# Fitting an antibody to ribosomal protein bS20

Let's begin with an arginine at the end of a helix, where several light-chain residues of our antibody converge. It belongs to the target, small ribosomal subunit protein bS20 from Myxococcia. Every structure and every shift in binding described here is a prediction, not a measurement.

Here is the target: MAHHKQAEKRNRQSQRRALRNKSVRTGVRTAIKKLRQALARAKPEEVQGLLRQAIRMLDRAHSKGVLTRRAASRRISQVARAAAAATRAKS

And here is the starting Fv: VH: EVQLVESGGGLVKPGGSLRLSCAASGFTAGDSPMNWVRQAPGKGLEWVGRIWSKGLGGPTDYAAPVKGRFTISRDDSKNTLYLQMNSLKSEDTAVYYCTTVFLNLKSKSVVQYWGQGTLVTVSS VL: QSVLTQPPSVSGAPGQRVTISCTGSSSNIGGGNDVYWYQQLPGTAPKLIIYGNNKRQSGVPDRFSASKSGPSASLAITGLQAEDEADYYCQSYESGDNAIPVFGTGTKVTVL

In silico complex, binder last:
Amino acid sequence: MAHHKQAEKRNRQSQRRALRNKSVRTGVRTAIKKLRQALARAKPEEVQGLLRQAIRMLDRAHSKGVLTRRAASRRISQVARAAAAATRAKS
Amino acid sequence: EVQLVESGGGLVKPGGSLRLSCAASGFTAGDSPMNWVRQAPGKGLEWVGRIWSKGLGGPTDYAAPVKGRFTISRDDSKNTLYLQMNSLKSEDTAVYYCTTVFLNLKSKSVVQYWGQGTLVTVSS
Amino acid sequence: QSVLTQPPSVSGAPGQRVTISCTGSSSNIGGGNDVYWYQQLPGTAPKLIIYGNNKRQSGVPDRFSASKSGPSASLAITGLQAEDEADYYCQSYESGDNAIPVFGTGTKVTVL
């Protein structure tokens, strides 16, 4: 009886954690997809807001343990560089 | 300055293959989405495909008429985009352009660059 | 891929106004997707002249203007000049997640 109750509790906690991690990964993929679409569709008005959202989601992925600090920092640098390529104006 | 130069076009028989190149200078091609657009002689513009920047995962997308026959790739060490064209058909005859888009996020403006194009003729 | 419909040609005398229609559908322009316009001078690559429905590219004269309404867009050239003789293309995107470009059929502008 007691061992069954503890296994059910651990199962519920594991399911909640798995759902949160999936939601965080989906949020990252969605944010990056929206940024790609704005860049491809040449919508400069949308890029800064979408870049901020992608950075927020990557930071959250690190905070939730879905990404390592190094992986999150690398991807943040990459998406920021992709967005910054549009501001290259000087010779 | 930003410059795109296509090369590799020529005459090829139906069923043949060609590889086009797009040499980029003045920017890092791996940081920008890059597109191929074609124009049949005397006809309009048709989008062929796109490769996304590395920072955004680098996937490729293709127009339906070329899907499965054409492959876009990139060599970052040479700052060069490629279009591998297999199973060529007469309707693939066109000038092929590579293009990219830059956005100025402060002024909220757009700048596009196009190469000069390279002619592919598919004829028996 | 879908296509945006344009008249094959329009013409006008120097100083006149010409307009070029660009008709799409609910799957592209009518779905809220922006419209872009290109000028192609003979023997050259296309050049973007209008982006974001109605914004002129740097260096494009203010006699070029554009608008969008429902599934359609229009480019207007006032004060028509000889150097405006070119092919003009509209471009939008298919609605959805893939950012698939769709071009117009093209319009030849002739200056009489």

Numbering is sequential along each chain. Antibody residues are marked VH or VL, and unmarked residues are the target's. Our arginine is Arg41. Nearby, CDR-H2 lies against Arg36 and Ala40, while CDR-H3 covers a largely nonpolar patch around Pro44. Each mutant is built from, and compared with, the best design so far, the parent.

## 1. VH G55R and N104I

VH Gly55 only grazes Gln78 and Val79, as VH Asn104 does Pro44 and Ala86. The predicted effect of changing both is neutral for binding. The new arginine rests on Gln78 and Ala82 but approaches Arg81, so repulsion may offset the added contact. The isoleucine stays peripheral.

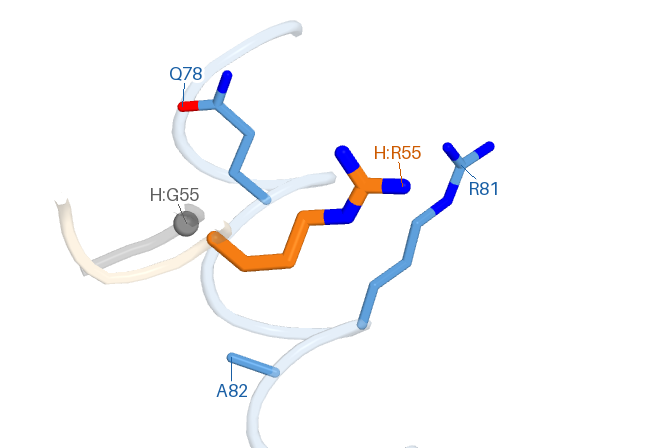
VH G55R, with the old residue gray, the new one orange, and target Gln78, Arg81 and Ala82 blue. Each close-up shows one of several predicted models, with close polar atoms joined by dashes; the discussion ignores those that don't recur across predictions.

## 2. VH G55S and L105I

The same glycine changes along with VH Leu105, which sits against Pro44, Val47, Gln48 and Thr87. The prediction flags this pair as possibly making no difference to affinity. Serine reaches Gln78 and Ala82 while isoleucine gives up Pro44, perhaps an even trade.

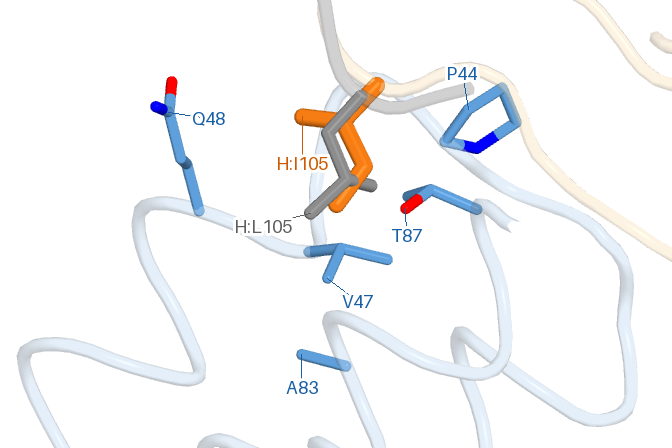
VH L105I among target Pro44, Val47, Gln48 and Thr87.

## 3. VH F102M and N104V

In CDR-H3, VH Phe102 leans on Ala85 and Ala86, while VH Asn104 hardly engages. The computed binding call is no change. Methionine shifts to Ala89 and valine remains marginal, suggesting that the aromatic ring is dispensable.

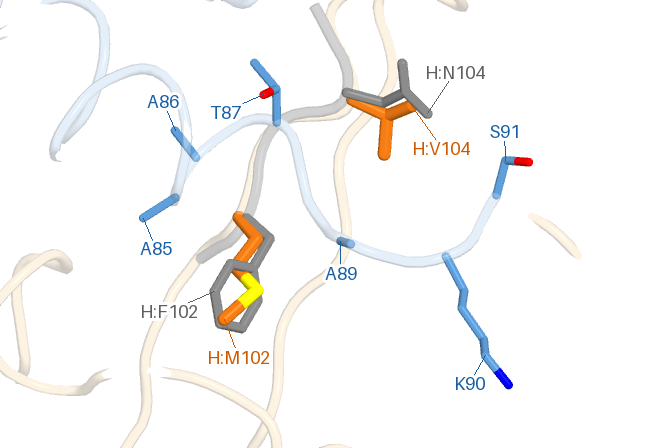
VH F102M and N104V near target Ala85, Ala86, Ala89 and Lys90.

## 4. VH N104V with VL G96E and D97E

That valine returns with two CDR-L3 changes. VL Gly96 makes a backbone hydrogen bond to Arg41, and VL Asp97 makes one to Gln37, plus a salt bridge with Lys33. The modelled effect on binding is neutral. Valine now meets Arg88, and the glutamates preserve all three interactions, probably because the backbone and the charge facing Lys33 are retained.

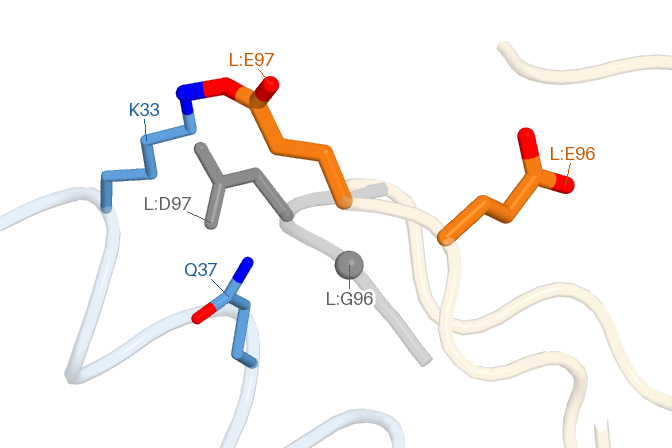
VL G96E and D97E with target Lys33 and Gln37.

## 5. VL Y93F and N98T

VL Tyr93 lies against Arg41 and hydrogen-bonds to the backbone of Ala40, while VL Asn98 brushes Gln37. The prediction flags a possible affinity gain, and this mutant becomes the parent.

Phenylalanine keeps the Arg41 contact without the hydrogen bond, threonine skims Gln37 and Arg41, and VH Pro59 settles against Arg36. Burying a hydroxyl means stripping away water, a cost the old bond may not repay. We cannot credit either change alone, though.

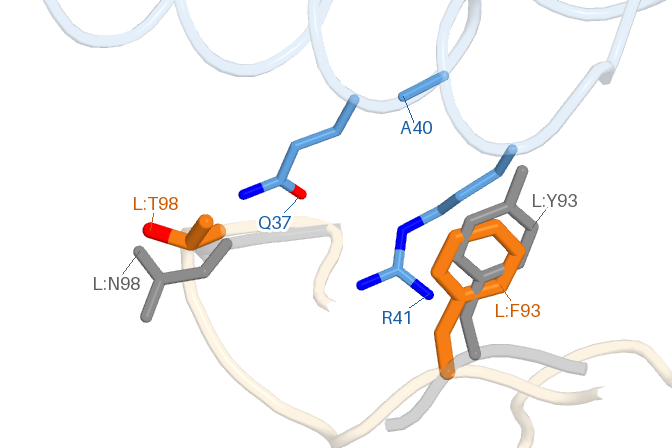
VL Y93F and N98T beside target Gln37, Ala40 and Arg41.

## 6. VH V111I

In this parent, VH Val111 touches Lys90, near the target's C-terminus. For the slightly larger isoleucine, the predicted binding call is no change. It holds no steady contact, so touching Lys90 probably contributes little.

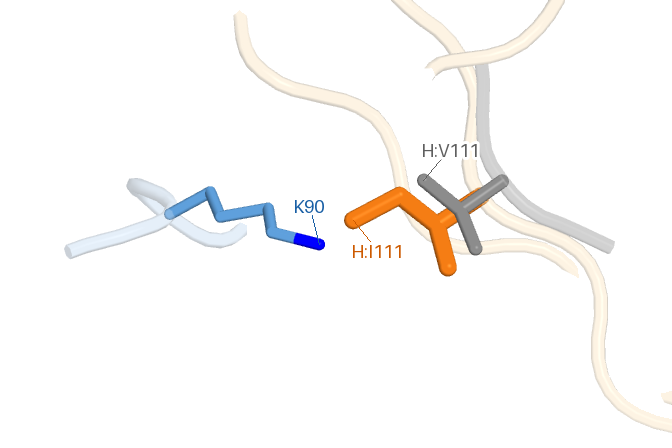
VH V111I and target Lys90.

## 7. VH P59G and L103F with VL D34E

VH Pro59 contacts Arg36, VH Leu103 nestles among Leu39, Ala42 and Pro44, and VL Asp34 just reaches Lys43. The expected effect on binding is neutral. Phenylalanine adds Val47 and the longer glutamate forms salt bridges with Arg41 and Lys43, but glycine loses Arg36. These may cancel, or the new contacts may simply be worth little.

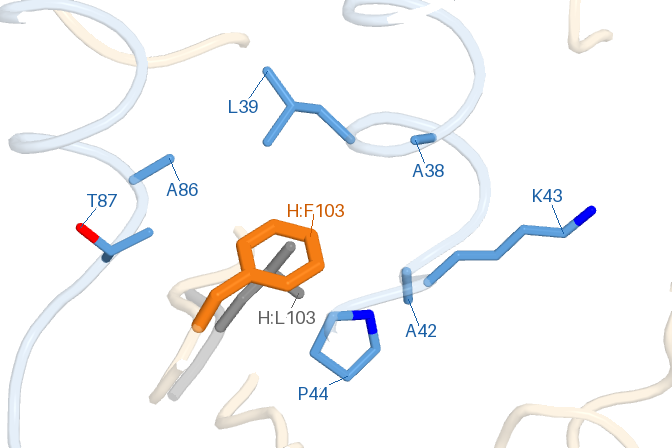
VH L103F with target Leu39, Ala42, Pro44 and Ala86.

## 8. VH L103M with VL Y36T

That leucine now changes alongside VL Tyr36, which hydrogen-bonds to the backbone of Arg41. The flag here is that predicted affinity may well be unchanged. Threonine loses the bond, while methionine extends to Lys43 and Val47. Like leucine and phenylalanine, it keeps a backbone bond to Ala86, so the position seems to accept various large nonpolar residues.

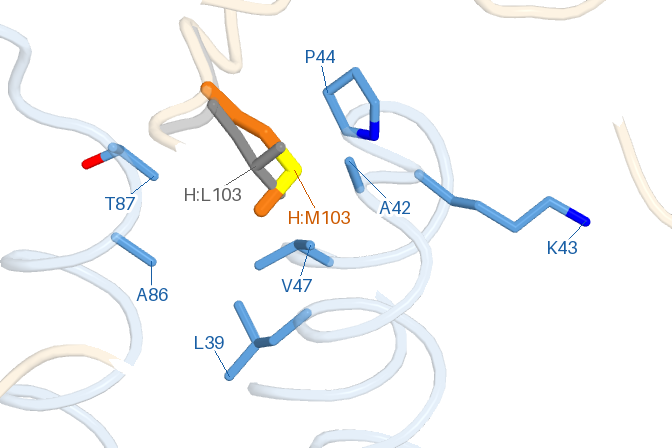
VH L103M with target Leu39, Ala42, Lys43, Pro44 and Val47.

## 9. VH W52Y

VH Trp52, in CDR-H2, spreads across Arg36, Leu39 and Ala40. The computed binding call for tyrosine is a gain, and we carry it forward.

Tyrosine lies against Arg36 and Gln37 and hydrogen-bonds to the latter. VH Arg50 now meets Ala40, and the VL Ala99 backbone bonds to Gln37, although VL Asp97 loses its salt bridge. This single change earns the credit, perhaps because a smaller ring lets neighbouring residues fit the helix better.

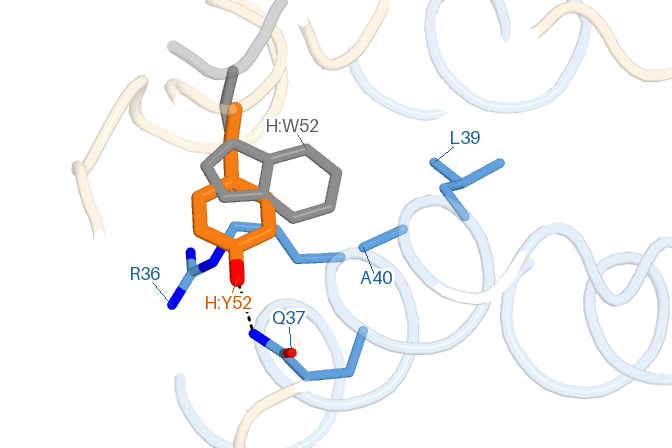
VH W52Y against target Arg36, Gln37, Leu39 and Ala40.

## 10. VH S32R with VL S58D and T98S

Neither original serine has a steady target contact, and VL Thr98 only skims Gln37 and Arg41. The predicted effect is neutral for binding. VH Arg32 bonds to the Ala85 backbone and the VL Ser98 backbone to Arg41, while VL Asp58 stays clear. VH Tyr52 trades Gln37 for Ala40, so contacts seem redistributed without net benefit.

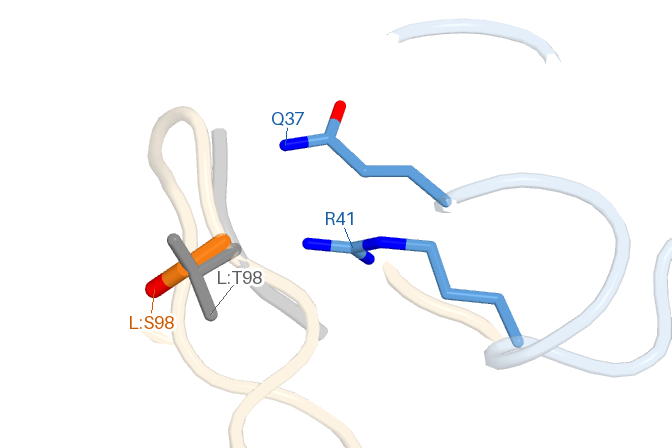
VL T98S near target Gln37 and Arg41.

## 11. VH L105M and Y113F with VL Y36G

VH Leu105 covers Pro44, Val47 and Gln48, VH Tyr113 grazes Lys90, and VL Tyr36 bonds to the Arg41 backbone. The prediction flags little or no shift in affinity. Methionine keeps leucine's partners and adds Ala83, while the other two positions disengage. Again the VL Tyr36 bond looks expendable, though extra packing could be compensating both times.

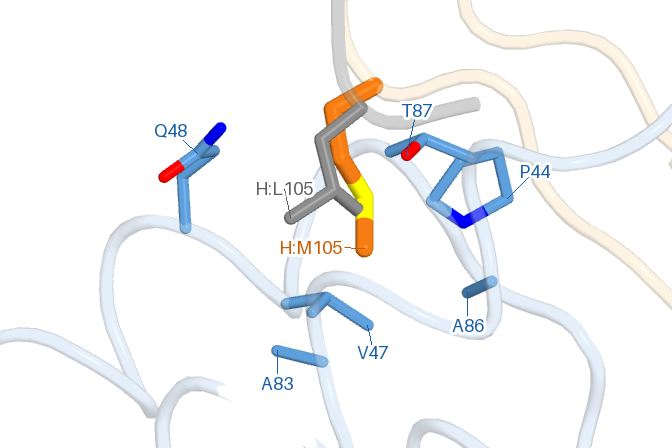
VH L105M among target Pro44, Val47, Gln48 and Ala83.

## 12. VH R50K with VL A99F

VH Arg50 touches Ala40, while VL Ala99 sits against Arg41 and bonds through its backbone to Gln37. The predicted binding call is a large loss, so the parent stays.

Lysine scarcely reaches Ala40. Phenylalanine contacts Gln37 and Arg41 but loses the backbone bond, and the bonds from VH Tyr52 to Gln37 and VL Gly96 to Arg41 also go. Crowding by the ring is plausible, but the lysine may share the blame.

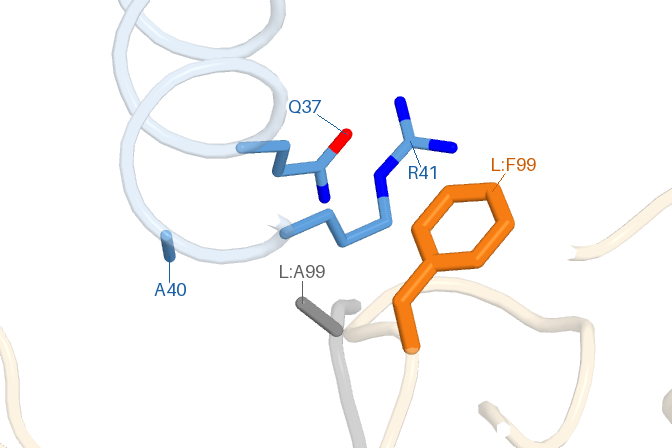
VL A99F beside target Gln37, Ala40 and Arg41.

## 13. VH S32A and Y52V with VL D97K

VH Ser32 has no stable partner, VH Tyr52 engages Arg36 and Gln37, and VL Asp97 lightly touches Lys33, Gln37 and Arg41. The modelled effect is strongly unfavorable for binding, and we keep the parent.

Alanine stays out of contact, valine retains only Arg36, and the contacts from VH Arg50 to Ala40 and VL Ala99 to Gln37 disappear. The lysine's backbone bonds to Gln37, but it lies against Lys33, another positive residue. Losing the ring, reversing the charge, or both could be responsible.

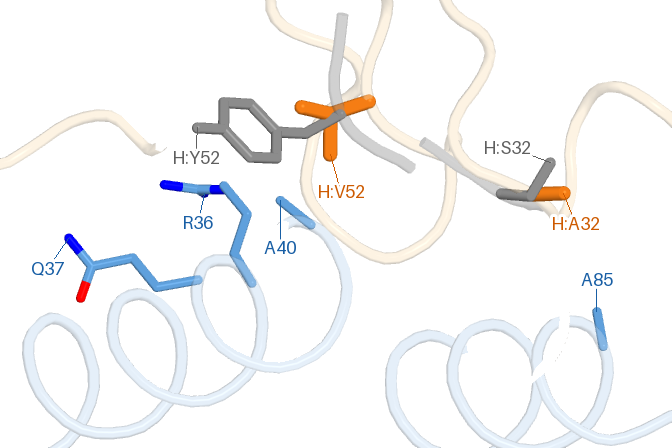
VH Y52V and S32A with target Arg36, Gln37, Ala40 and Ala85.

## 14. VH P33L

VH Pro33, in CDR-H1, makes only glancing contact with Leu39 and Ala40. Leucine is flagged as possibly leaving predicted affinity where it is. It packs against both residues, but VH Tyr52 and VL Ala99 lose their bonds to Gln37 as VL Asp97 gains one. The exchanges may balance, and the parent stands.

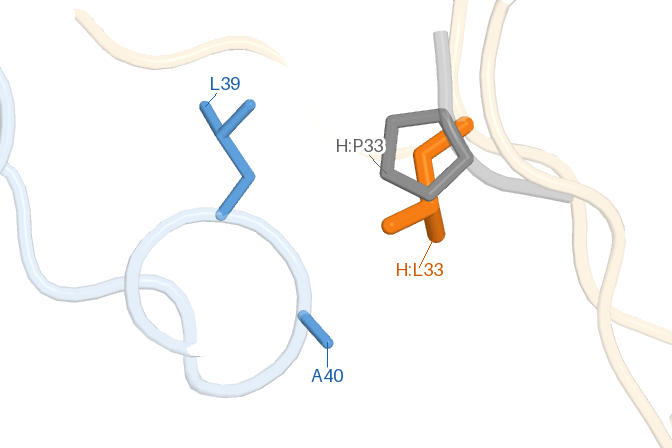
VH P33L facing target Leu39 and Ala40.

## 15. VH S32N, P33L and S53A

The same proline changes together with VH Ser32, which lacks a steady contact, and VH Ser53, which brushes Ala82. The computed binding call is a gain, giving us a new parent.

Leucine rests on Ala40, asparagine grazes Ala85 and Ala86, and alanine still just reaches Ala82. VL Asp97 regains its Lys33 salt bridge, while VH Tyr52 exchanges Gln37 for Ala40. Since leucine alone is neutral, one or both serine changes seem to matter, possibly in concert with it. Their faint contacts do not explain why.

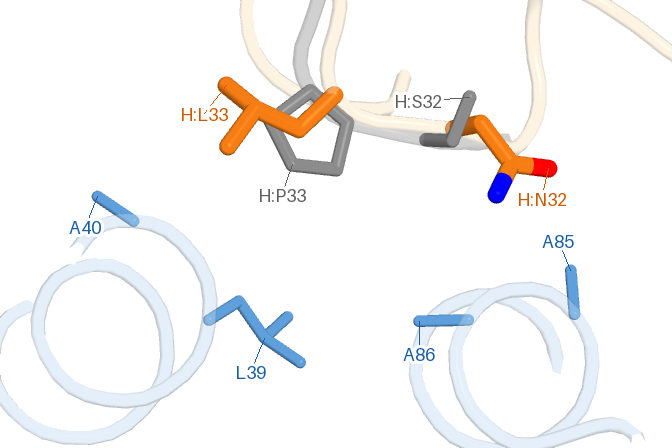
VH P33L and S32N with target Leu39, Ala40, Ala85 and Ala86.

## What this target wants

That last mutant is our best design, predicted to bind far better than the start. It carries VH S32N, P33L, W52Y and S53A, with VL Y93F and N98T.

Here is its sequence: VH: EVQLVESGGGLVKPGGSLRLSCAASGFTAGDNLMNWVRQAPGKGLEWVGRIYAKGLGGPTDYAAPVKGRFTISRDDSKNTLYLQMNSLKSEDTAVYYCTTVFLNLKSKSVVQYWGQGTLVTVSS VL: QSVLTQPPSVSGAPGQRVTISCTGSSSNIGGGNDVYWYQQLPGTAPKLIIYGNNKRQSGVPDRFSASKSGPSASLAITGLQAEDEADYYCQSFESGDTAIPVFGTGTKVTVL

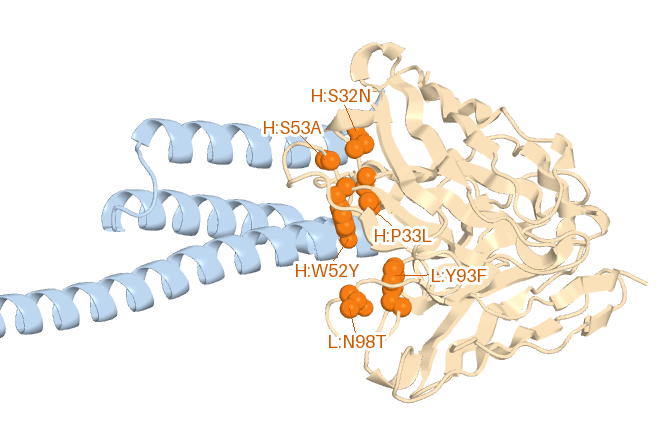
The final complex, with the target pale blue, the antibody pale orange, and side chains that differ from the start as orange spheres.

Around Arg41 and Gln37, the predictions favor a close-fitting CDR-L3: phenylalanine at VL 93 paired with threonine at VL 98, a small residue at VL 99, and backbone hydrogen bonds. Either acidic residue at VL 97 can face Lys33.

Along Arg36 and Ala40, they favor tyrosine over tryptophan at VH 52, although its Gln37 bond need not persist. Leucine at VH 33 is favored in company with VH Asn32 and VH Ala53. VH Leu56 packs broadly here but is never varied. Over Pro44, VH 103 and 105 accept each large nonpolar side chain tried, with no predicted advantage over leucine.

The combinations to avoid are a bulky VL 99 with lysine at VH 50, and a small VH 52 with a positive VL 97. Beyond those, don't count on added contacts alone, because many leave predicted binding unchanged.